# Side-chain choices in a minibinder for a SUKH-4 family immunity protein

The target, from a SUKH-4 family immunity protein of Actinomycetes: MSEHRRSVARALAAPLDRLVVAEDRVVAPPSEIGAWGLAARERDALAGWGLPVVEECGLIGNFQQGASPELEAGGRRFYALGLFLEDEIGVDAESGEVRGIRVDDGDRVSFINSSAGRFVESAWRWYWVWKEVRELRFSIEQYDLIDDFLEFLVALDPPVGSSGSSFWRGMLMSWQS

The starting minibinder, 71 residues long: SEVRGGMRLEVEPLGGGRYLVRVLPADSDRPELEAEVTEEQLRVIQKAFELFADAVTPEQFARFVRLFLAQ

Modelled complex:
Amino acid sequence: MSEHRRSVARALAAPLDRLVVAEDRVVAPPSEIGAWGLAARERDALAGWGLPVVEECGLIGNFQQGASPELEAGGRRFYALGLFLEDEIGVDAESGEVRGIRVDDGDRVSFINSSAGRFVESAWRWYWVWKEVRELRFSIEQYDLIDDFLEFLVALDPPVGSSGSSFWRGMLMSWQS
Amino acid sequence: SEVRGGMRLEVEPLGGGRYLVRVLPADSDRPELEAEVTEEQLRVIQKAFELFADAVTPEQFARFVRLFLAQ
Repeated sequence: MSEHRRSVARALAAPLDRLVVAEDRVVAPPSEIGAWGLAARERDALAGWGLPVVEECGLIGNFQQGASPELEAGGRRFYALGLFLEDEIGVDAESGEVRGIRVDDGDRVSFINSSAGRFVESAWRWYWVWKEVRELRFSIEQYDLIDDFLEFLVALDPPVGSSGSSFWRGMLMSWQS
Repeated sequence: SEVRGGMRLEVEPLGGGRYLVRVLPADSDRPELEAEVTEEQLRVIQKAFELFADAVTPEQFARFVRLFLAQ
């Protein structure tokens, strides 16, 4: 097993507290997130661990939208979480699901994760996996590591492994572009 | 050839460790991409197809392959 693969295995097994990097994160402001129509566990994840802000891995967490779900697509309203690649990302105010939104592409909406907490878990592990895979560009080993990460994602959040509109699988294919 | 989701990957040996690869919509004979690749490149394309093909469009997968081959 390569050192890269061992590092990925450690990142996928570690408790989230050990994965969060304070200087690379943004957290939801307590004064705003208390008004979000989410379960307390989901709000705590966004206000505690937060989201990574690392342009090079494609994720720019941003909680500037305030207390109201003002991001809209496909007849649904979302609390904005920021950007992931070219997608605006948000928590669906009714279902609690995290979705990617391409307003300039016919309001296309894609599934990301079943909950904000699962997205926080996934995002921080992508932060660490990305650090390994970026050094293995254009090799089969890169996709072996991505496969390991996908197995983690599906175990964490089984709908990630389901059909066609999975944001994670599309992103993992194209993150290098 | 292999089919996943709405996509088909066709591989034709050309000899000398070279292959012709086509990415197509599952219901079409018009490829989104046709390219000559090495055996090593083919292994990457096949692995990526296995992982992603049922989550992306033929156009998205072809764009990925073009980017990969442009390295």

The target site combines a hydrophobic surface, including Phe138, Ile140, Tyr143, Ile146, Leu172 and Met173, with the charges of Asp144, Asp147 and Arg169. The binder meets it with two helices and their adjoining loops. Below, residues numbered up to 71 are the binder's, and higher numbers are the target's.

All structures and shifts in binding described here are computed, with none measured in the laboratory. Each design is built from and compared with the best so far, called the working design, which begins as the starting sequence.

## The two helices and the binder's tail

The first design is K47Q+F64V. The binder's Lys47, on helix 1, lies against target Ile140 and Tyr143 and forms salt bridges with Asp144 and Asp147, while Phe64, on helix 2, touches Tyr143 and Met173. The pair weakens predicted binding. Gln47 trades the salt bridges for a hydrogen bond to Asp144, and Val64 touches Phe138 and Met173 but leaves Tyr143. Lost charge pairing or lost aromatic packing could each be responsible.

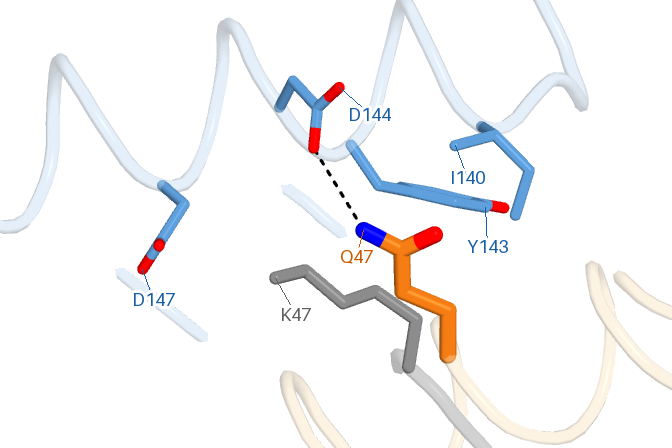
K47Q beside target Ile140, Tyr143, Asp144 and Asp147, with the old side chain gray, the new one orange and target residues blue. In every panel, a dashed line is a polar contact in that particular model; only those that persist from model to model count as bonds in the text.

Q71I alters the binder's last residue, which rests on target Phe138. The predicted verdict is neutral, so Gln71 stays. Ile71 finds no lasting contact, which suggests that this tail contributes little.

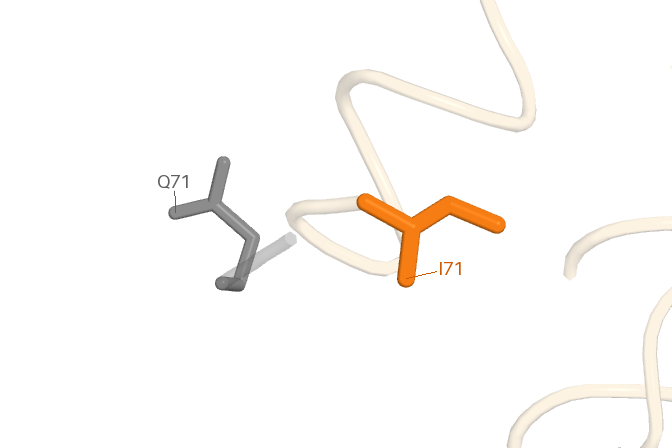
Q71I, with the old binder laid onto the new pose and no target residue near enough to draw.

F52I+D54G changes helix 1. Phe52 nestles among target Tyr143, Ile146, Arg169, Leu172 and Met173, while Asp54 has a salt bridge to Arg169 and a backbone hydrogen bond to Gly164. With these changes, the binder is expected to grip far worse. It cannot be placed reliably on the target. Isoleucine may fill the phenylalanine's space poorly, and flexible glycine may loosen the helix.

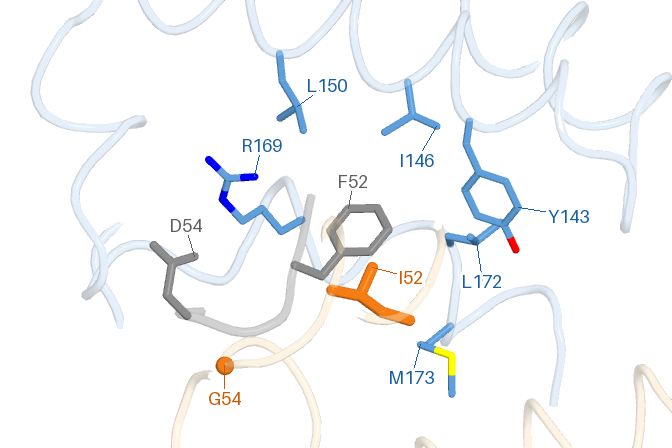
F52I+D54G with target Tyr143, Ile146, Leu150, Arg169, Leu172 and Met173.

K47R+F64Y replaces the lysine that pairs with the target's aspartates and the ring that touches Tyr143 and Met173. Against the working design, it likely ties on computed binding and is set aside. Arg47 preserves the salt bridges, while Tyr64 adds contact with Phe138 and a hydrogen bond to Tyr143. Conserving both charge and ring may explain the tie; extra contacts need not bring a gain.

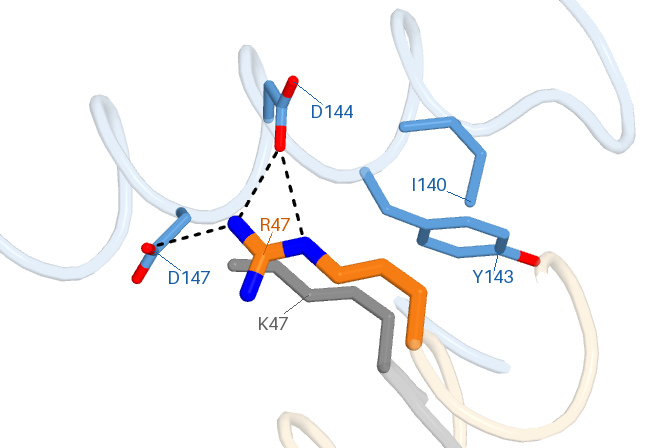
K47R with target Ile140, Tyr143, Asp144 and Asp147.

## Helix 1 and the connecting loop

V44S replaces a binder valine seated against target Ser139, Ile140 and Tyr143. Predicted binding strength seems far lower than for the working design. Ser44 only grazes those residues, and Lys47 loses its salt bridge to Asp144. A small polar side chain probably leaves this hydrophobic patch underfilled.

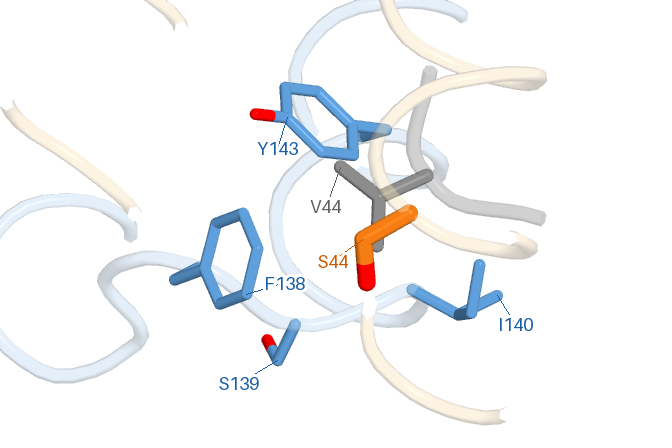
V44S with target Phe138, Ser139, Ile140 and Tyr143.

K47L puts leucine in place of the lysine that bridges target Asp144 and Asp147. It greatly weakens modelled binding. No dependable complex emerges. Leucine offers hydrocarbon for packing but no charge, so, alongside the glutamine and arginine designs, this points to a need for a positive side chain.

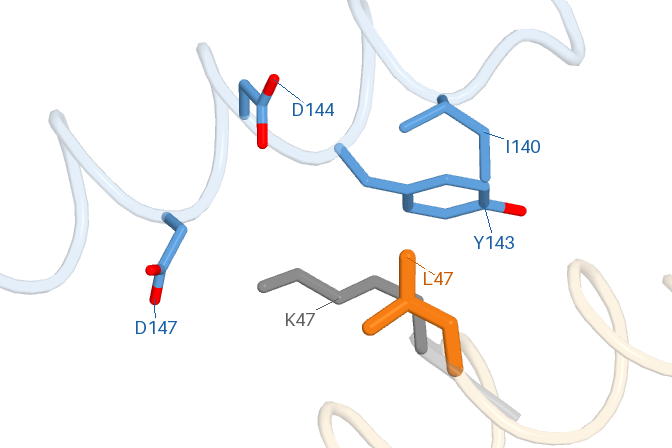
K47L with target Ile140, Tyr143, Asp144 and Asp147.

L51Q+D54L replaces Asp54, the partner of target Arg169, and Leu51, which lies on Tyr143 and Asp147 and hydrogen-bonds through its backbone to Arg169. The computed verdict is a large loss. The binder's placement becomes uncertain. A polar group at a packing position and a hydrophobic one at a formerly charged position could both hurt, and this design cannot separate them.

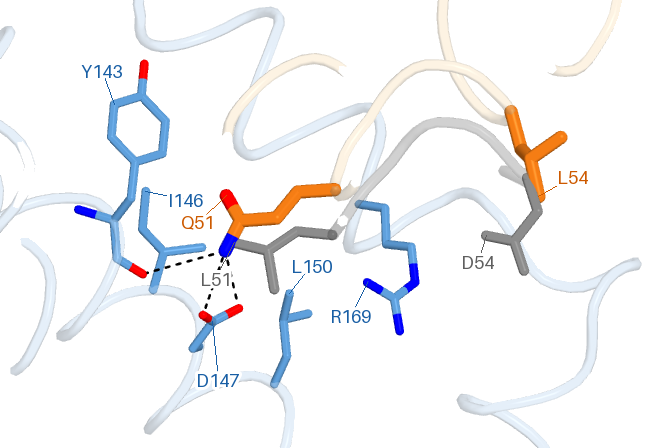
L51Q+D54L with target Tyr143, Ile146, Asp147, Leu150 and Arg169.

V56M lengthens a residue in the binder's connecting loop that touches target Met173. With methionine here, the predicted grip is much worse. There is no trustworthy arrangement to inspect, but the longer side chain may not fit between loop and target.

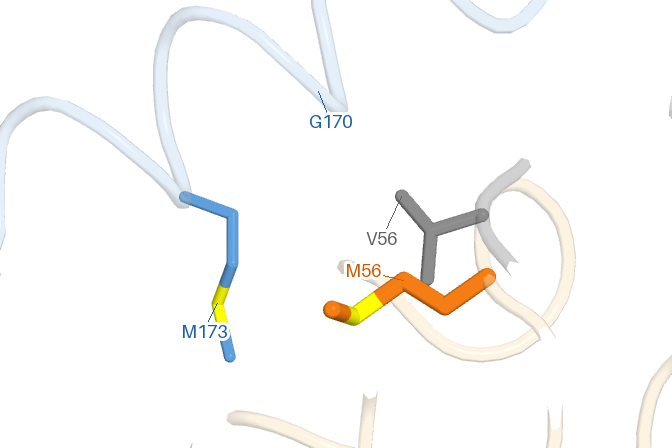
V56M with target Gly170 and Met173.

R43F changes a binder arginine that only brushes target Ile140. Against the working design, it likely loses heavily on predicted binding. The complex is left unresolved, and so faint an original contact does not explain so large an effect.

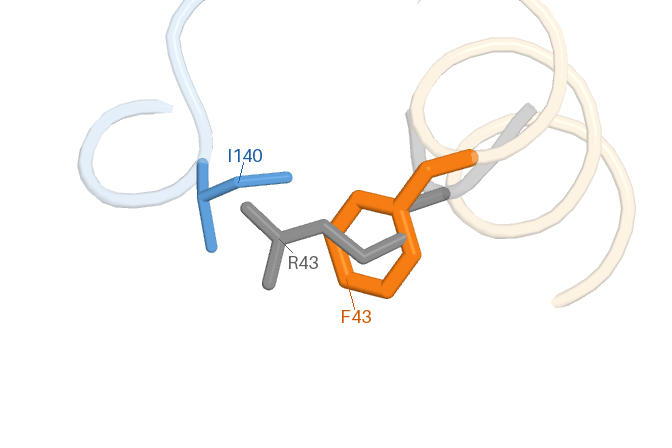
R43F with target Ile140.

L51P substitutes proline for the leucine lying on target Tyr143 and Asp147. Modelled binding strength falls far below that of the working design. No clear docking arrangement remains. Proline lacks the backbone amide hydrogen that helices use, so it probably distorts helix 1 as well as removing leucine's packing.

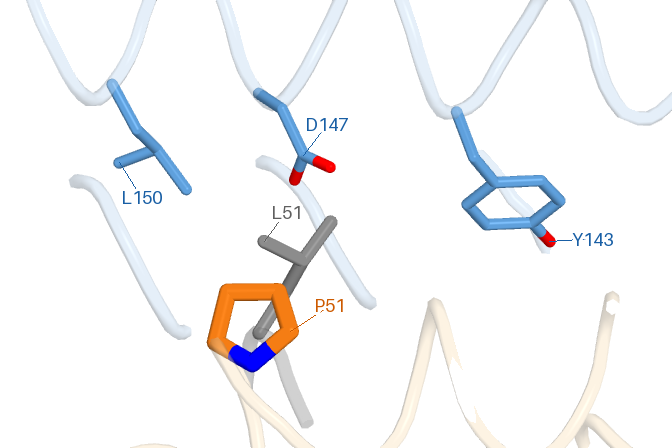
L51P with target Tyr143, Asp147 and Leu150.

F52Q exchanges the ring held among target Tyr143, Ile146, Arg169, Leu172 and Met173 for an amide. This sharply weakens predicted binding. The binder has no well-defined position, plausibly because polar glutamine suits this largely hydrophobic pocket poorly. Here position 52 matters even with Asp54 intact.

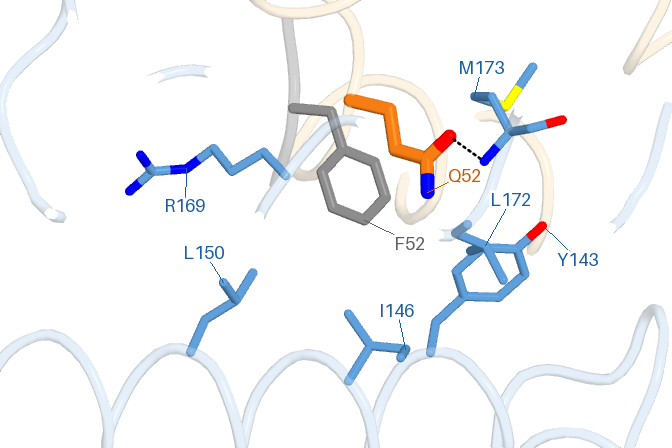
F52Q with target Tyr143, Ile146, Leu150, Arg169, Leu172 and Met173.

V44E puts an acid where valine meets target Ser139, Ile140 and Tyr143. The predicted verdict is a heavy loss. New contacts cannot be assigned with confidence, but burying a charge is generally costly. Together with V44S, this suggests that the position needs nonpolar bulk.

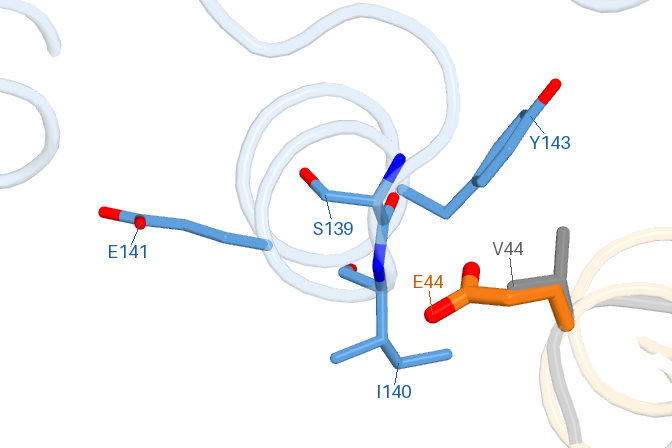
V44E laid onto the earlier design's pose, with target Ser139, Ile140, Glu141 and Tyr143.

## From the end of helix 1 into helix 2

D54E lengthens the binder's acid that pairs with target Arg169 and bonds, backbone to backbone, with Gly164. With this change, the binder is predicted to grip better, and it becomes the working design. Glu54 gives up those interactions and merely skims Ser163, while Phe64 gains contact with Phe138. A small repositioning may help, though the local contacts do not explain the gain. The salt bridge appears dispensable, so its loss alone is unlikely to explain the earlier paired designs.

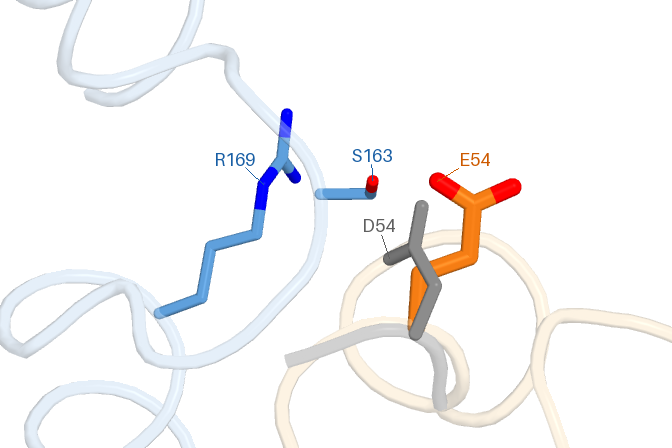
D54E with target Ser163 and Arg169.

V56A+L67N shrinks the loop valine on target Met173 and replaces a helix 2 leucine that now only grazes Phe138 and Ser177. Against the working design, the pair likely wins on computed binding, and both changes are carried forward. Ala56 still touches Met173, Asn67 has no stable target contact, and Phe64 leaves Phe138. A preference for a small residue at 56 would fit the V56M result, but neither change can be credited alone.

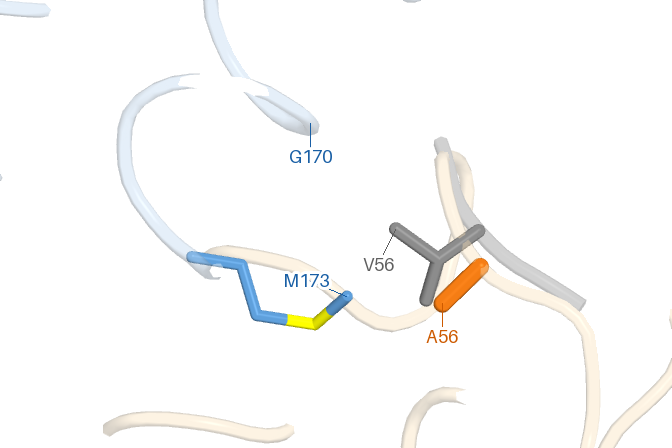
V56A with target Gly170 and Met173.

F68M replaces the helix 2 ring that leans on target Phe138. Predicted binding strength seems higher than for the working design, which now takes on Met68. The methionine keeps the contact with Phe138, and Phe64 regains its own. A flexible side chain may let both binder residues settle around the target's ring.

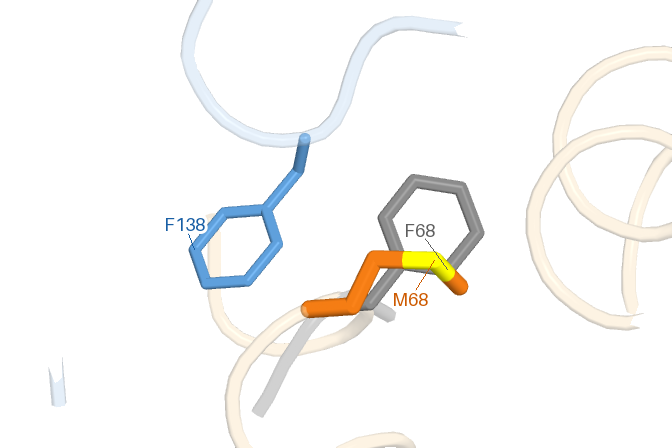
F68M with target Phe138.

## The core and edge of helix 1

F52L puts leucine in place of the ring surrounded by target Tyr143, Ile146, Arg169, Leu172 and Met173. It greatly weakens computed binding. Leu52 keeps Arg169, Leu172 and Met173 but misses Tyr143 and Ile146, and Lys47 loses its salt bridge to Asp144. New contacts from binder Ala48, Phe61 and Asn67 do not compensate. Hydrophobicity alone seems insufficient, and the pocket probably needs the ring's reach and shape.

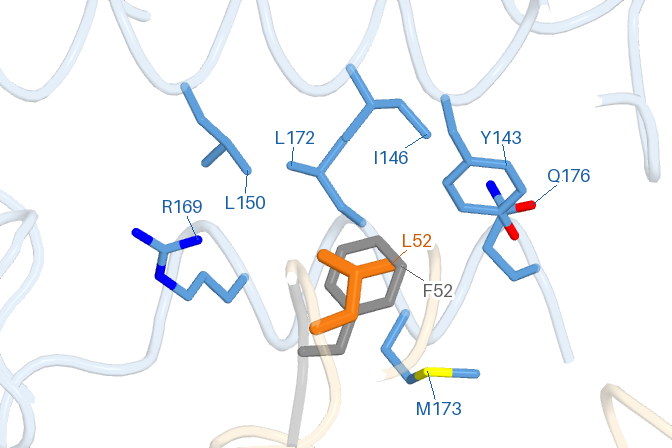
F52L with target Tyr143, Ile146, Leu150, Arg169, Leu172, Met173 and Gln176.

R43K swaps one positive residue for another where the binder lightly meets target Ile140. The modelled verdict is neutral, and Arg43 stays. Lys43 makes the same glancing contact. Compared with R43F, this suggests that charge or polarity matters at this edge, even with little direct packing.

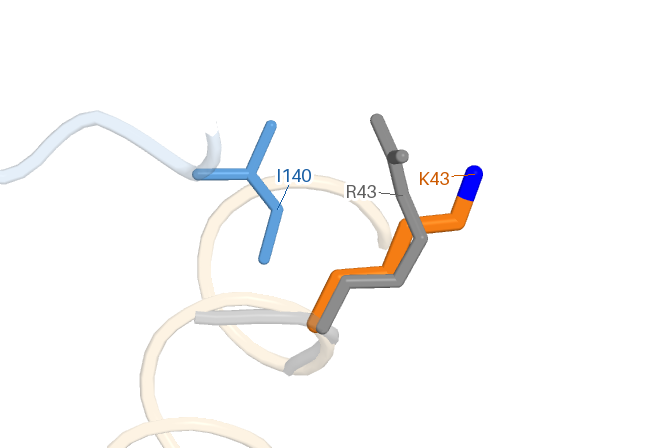
R43K with target Ile140.

L51V shortens the leucine that covers target Tyr143 and Asp147. With valine here, the binder is expected to grip far worse. Val51 retains the Asp147 contact and the backbone hydrogen bond to Arg169 but loses Tyr143, while Lys47 shifts its packing from Asp147 to Asp144. Leucine's nonpolar reach toward Tyr143 probably matters, which also fits the glutamine and proline designs.

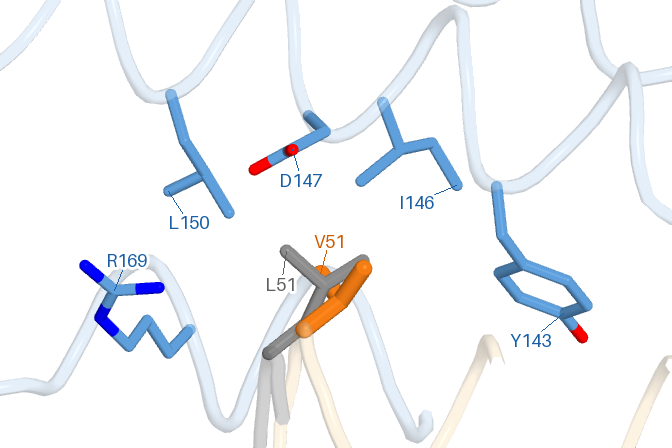
L51V with target Tyr143, Ile146, Asp147, Leu150 and Arg169.

## The whole interface

The best design carries D54E+V56A+L67N+F68M. Its interface is modelled with confidence, and its predicted binding is far better than that of the start.

Its sequence is: SEVRGGMRLEVEPLGGGRYLVRVLPADSDRPELEAEVTEEQLRVIQKAFELFAEAATPEQFARFVRNMLAQ

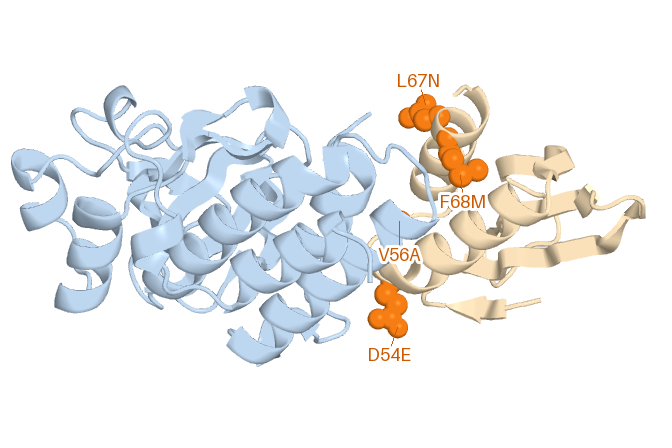
The final complex, with the target pale blue, the binder pale orange and side chains that differ from the start as orange spheres.

The predictions favor a binder anchored by helix 1, with Val44, Lys47, Leu51 and Phe52 gathered around target Tyr143. They favor a compact hydrophobic residue at 44, a positive charge at 47 facing Asp144 and Asp147, leucine's length at 51, and an aromatic ring at 52 reaching from Tyr143 and Ile146 to Leu172 and Met173.

Around that core, they favor arginine or lysine at 43, glutamate over aspartate at 54, and methionine at 68 beside target Phe138. Alanine at 56 and asparagine at 67 are supported only as a pair. An aromatic residue at 64 is a reasonable choice, although that position is never changed alone.

They argue against polar or acidic residues at 44, loss of the charge at 47, proline or a shorter side chain at 51, and smaller or polar replacements at 52. Added hydrophobic bulk at the edges also calls for caution, since phenylalanine at 43 and methionine at 56 each carry a large predicted cost.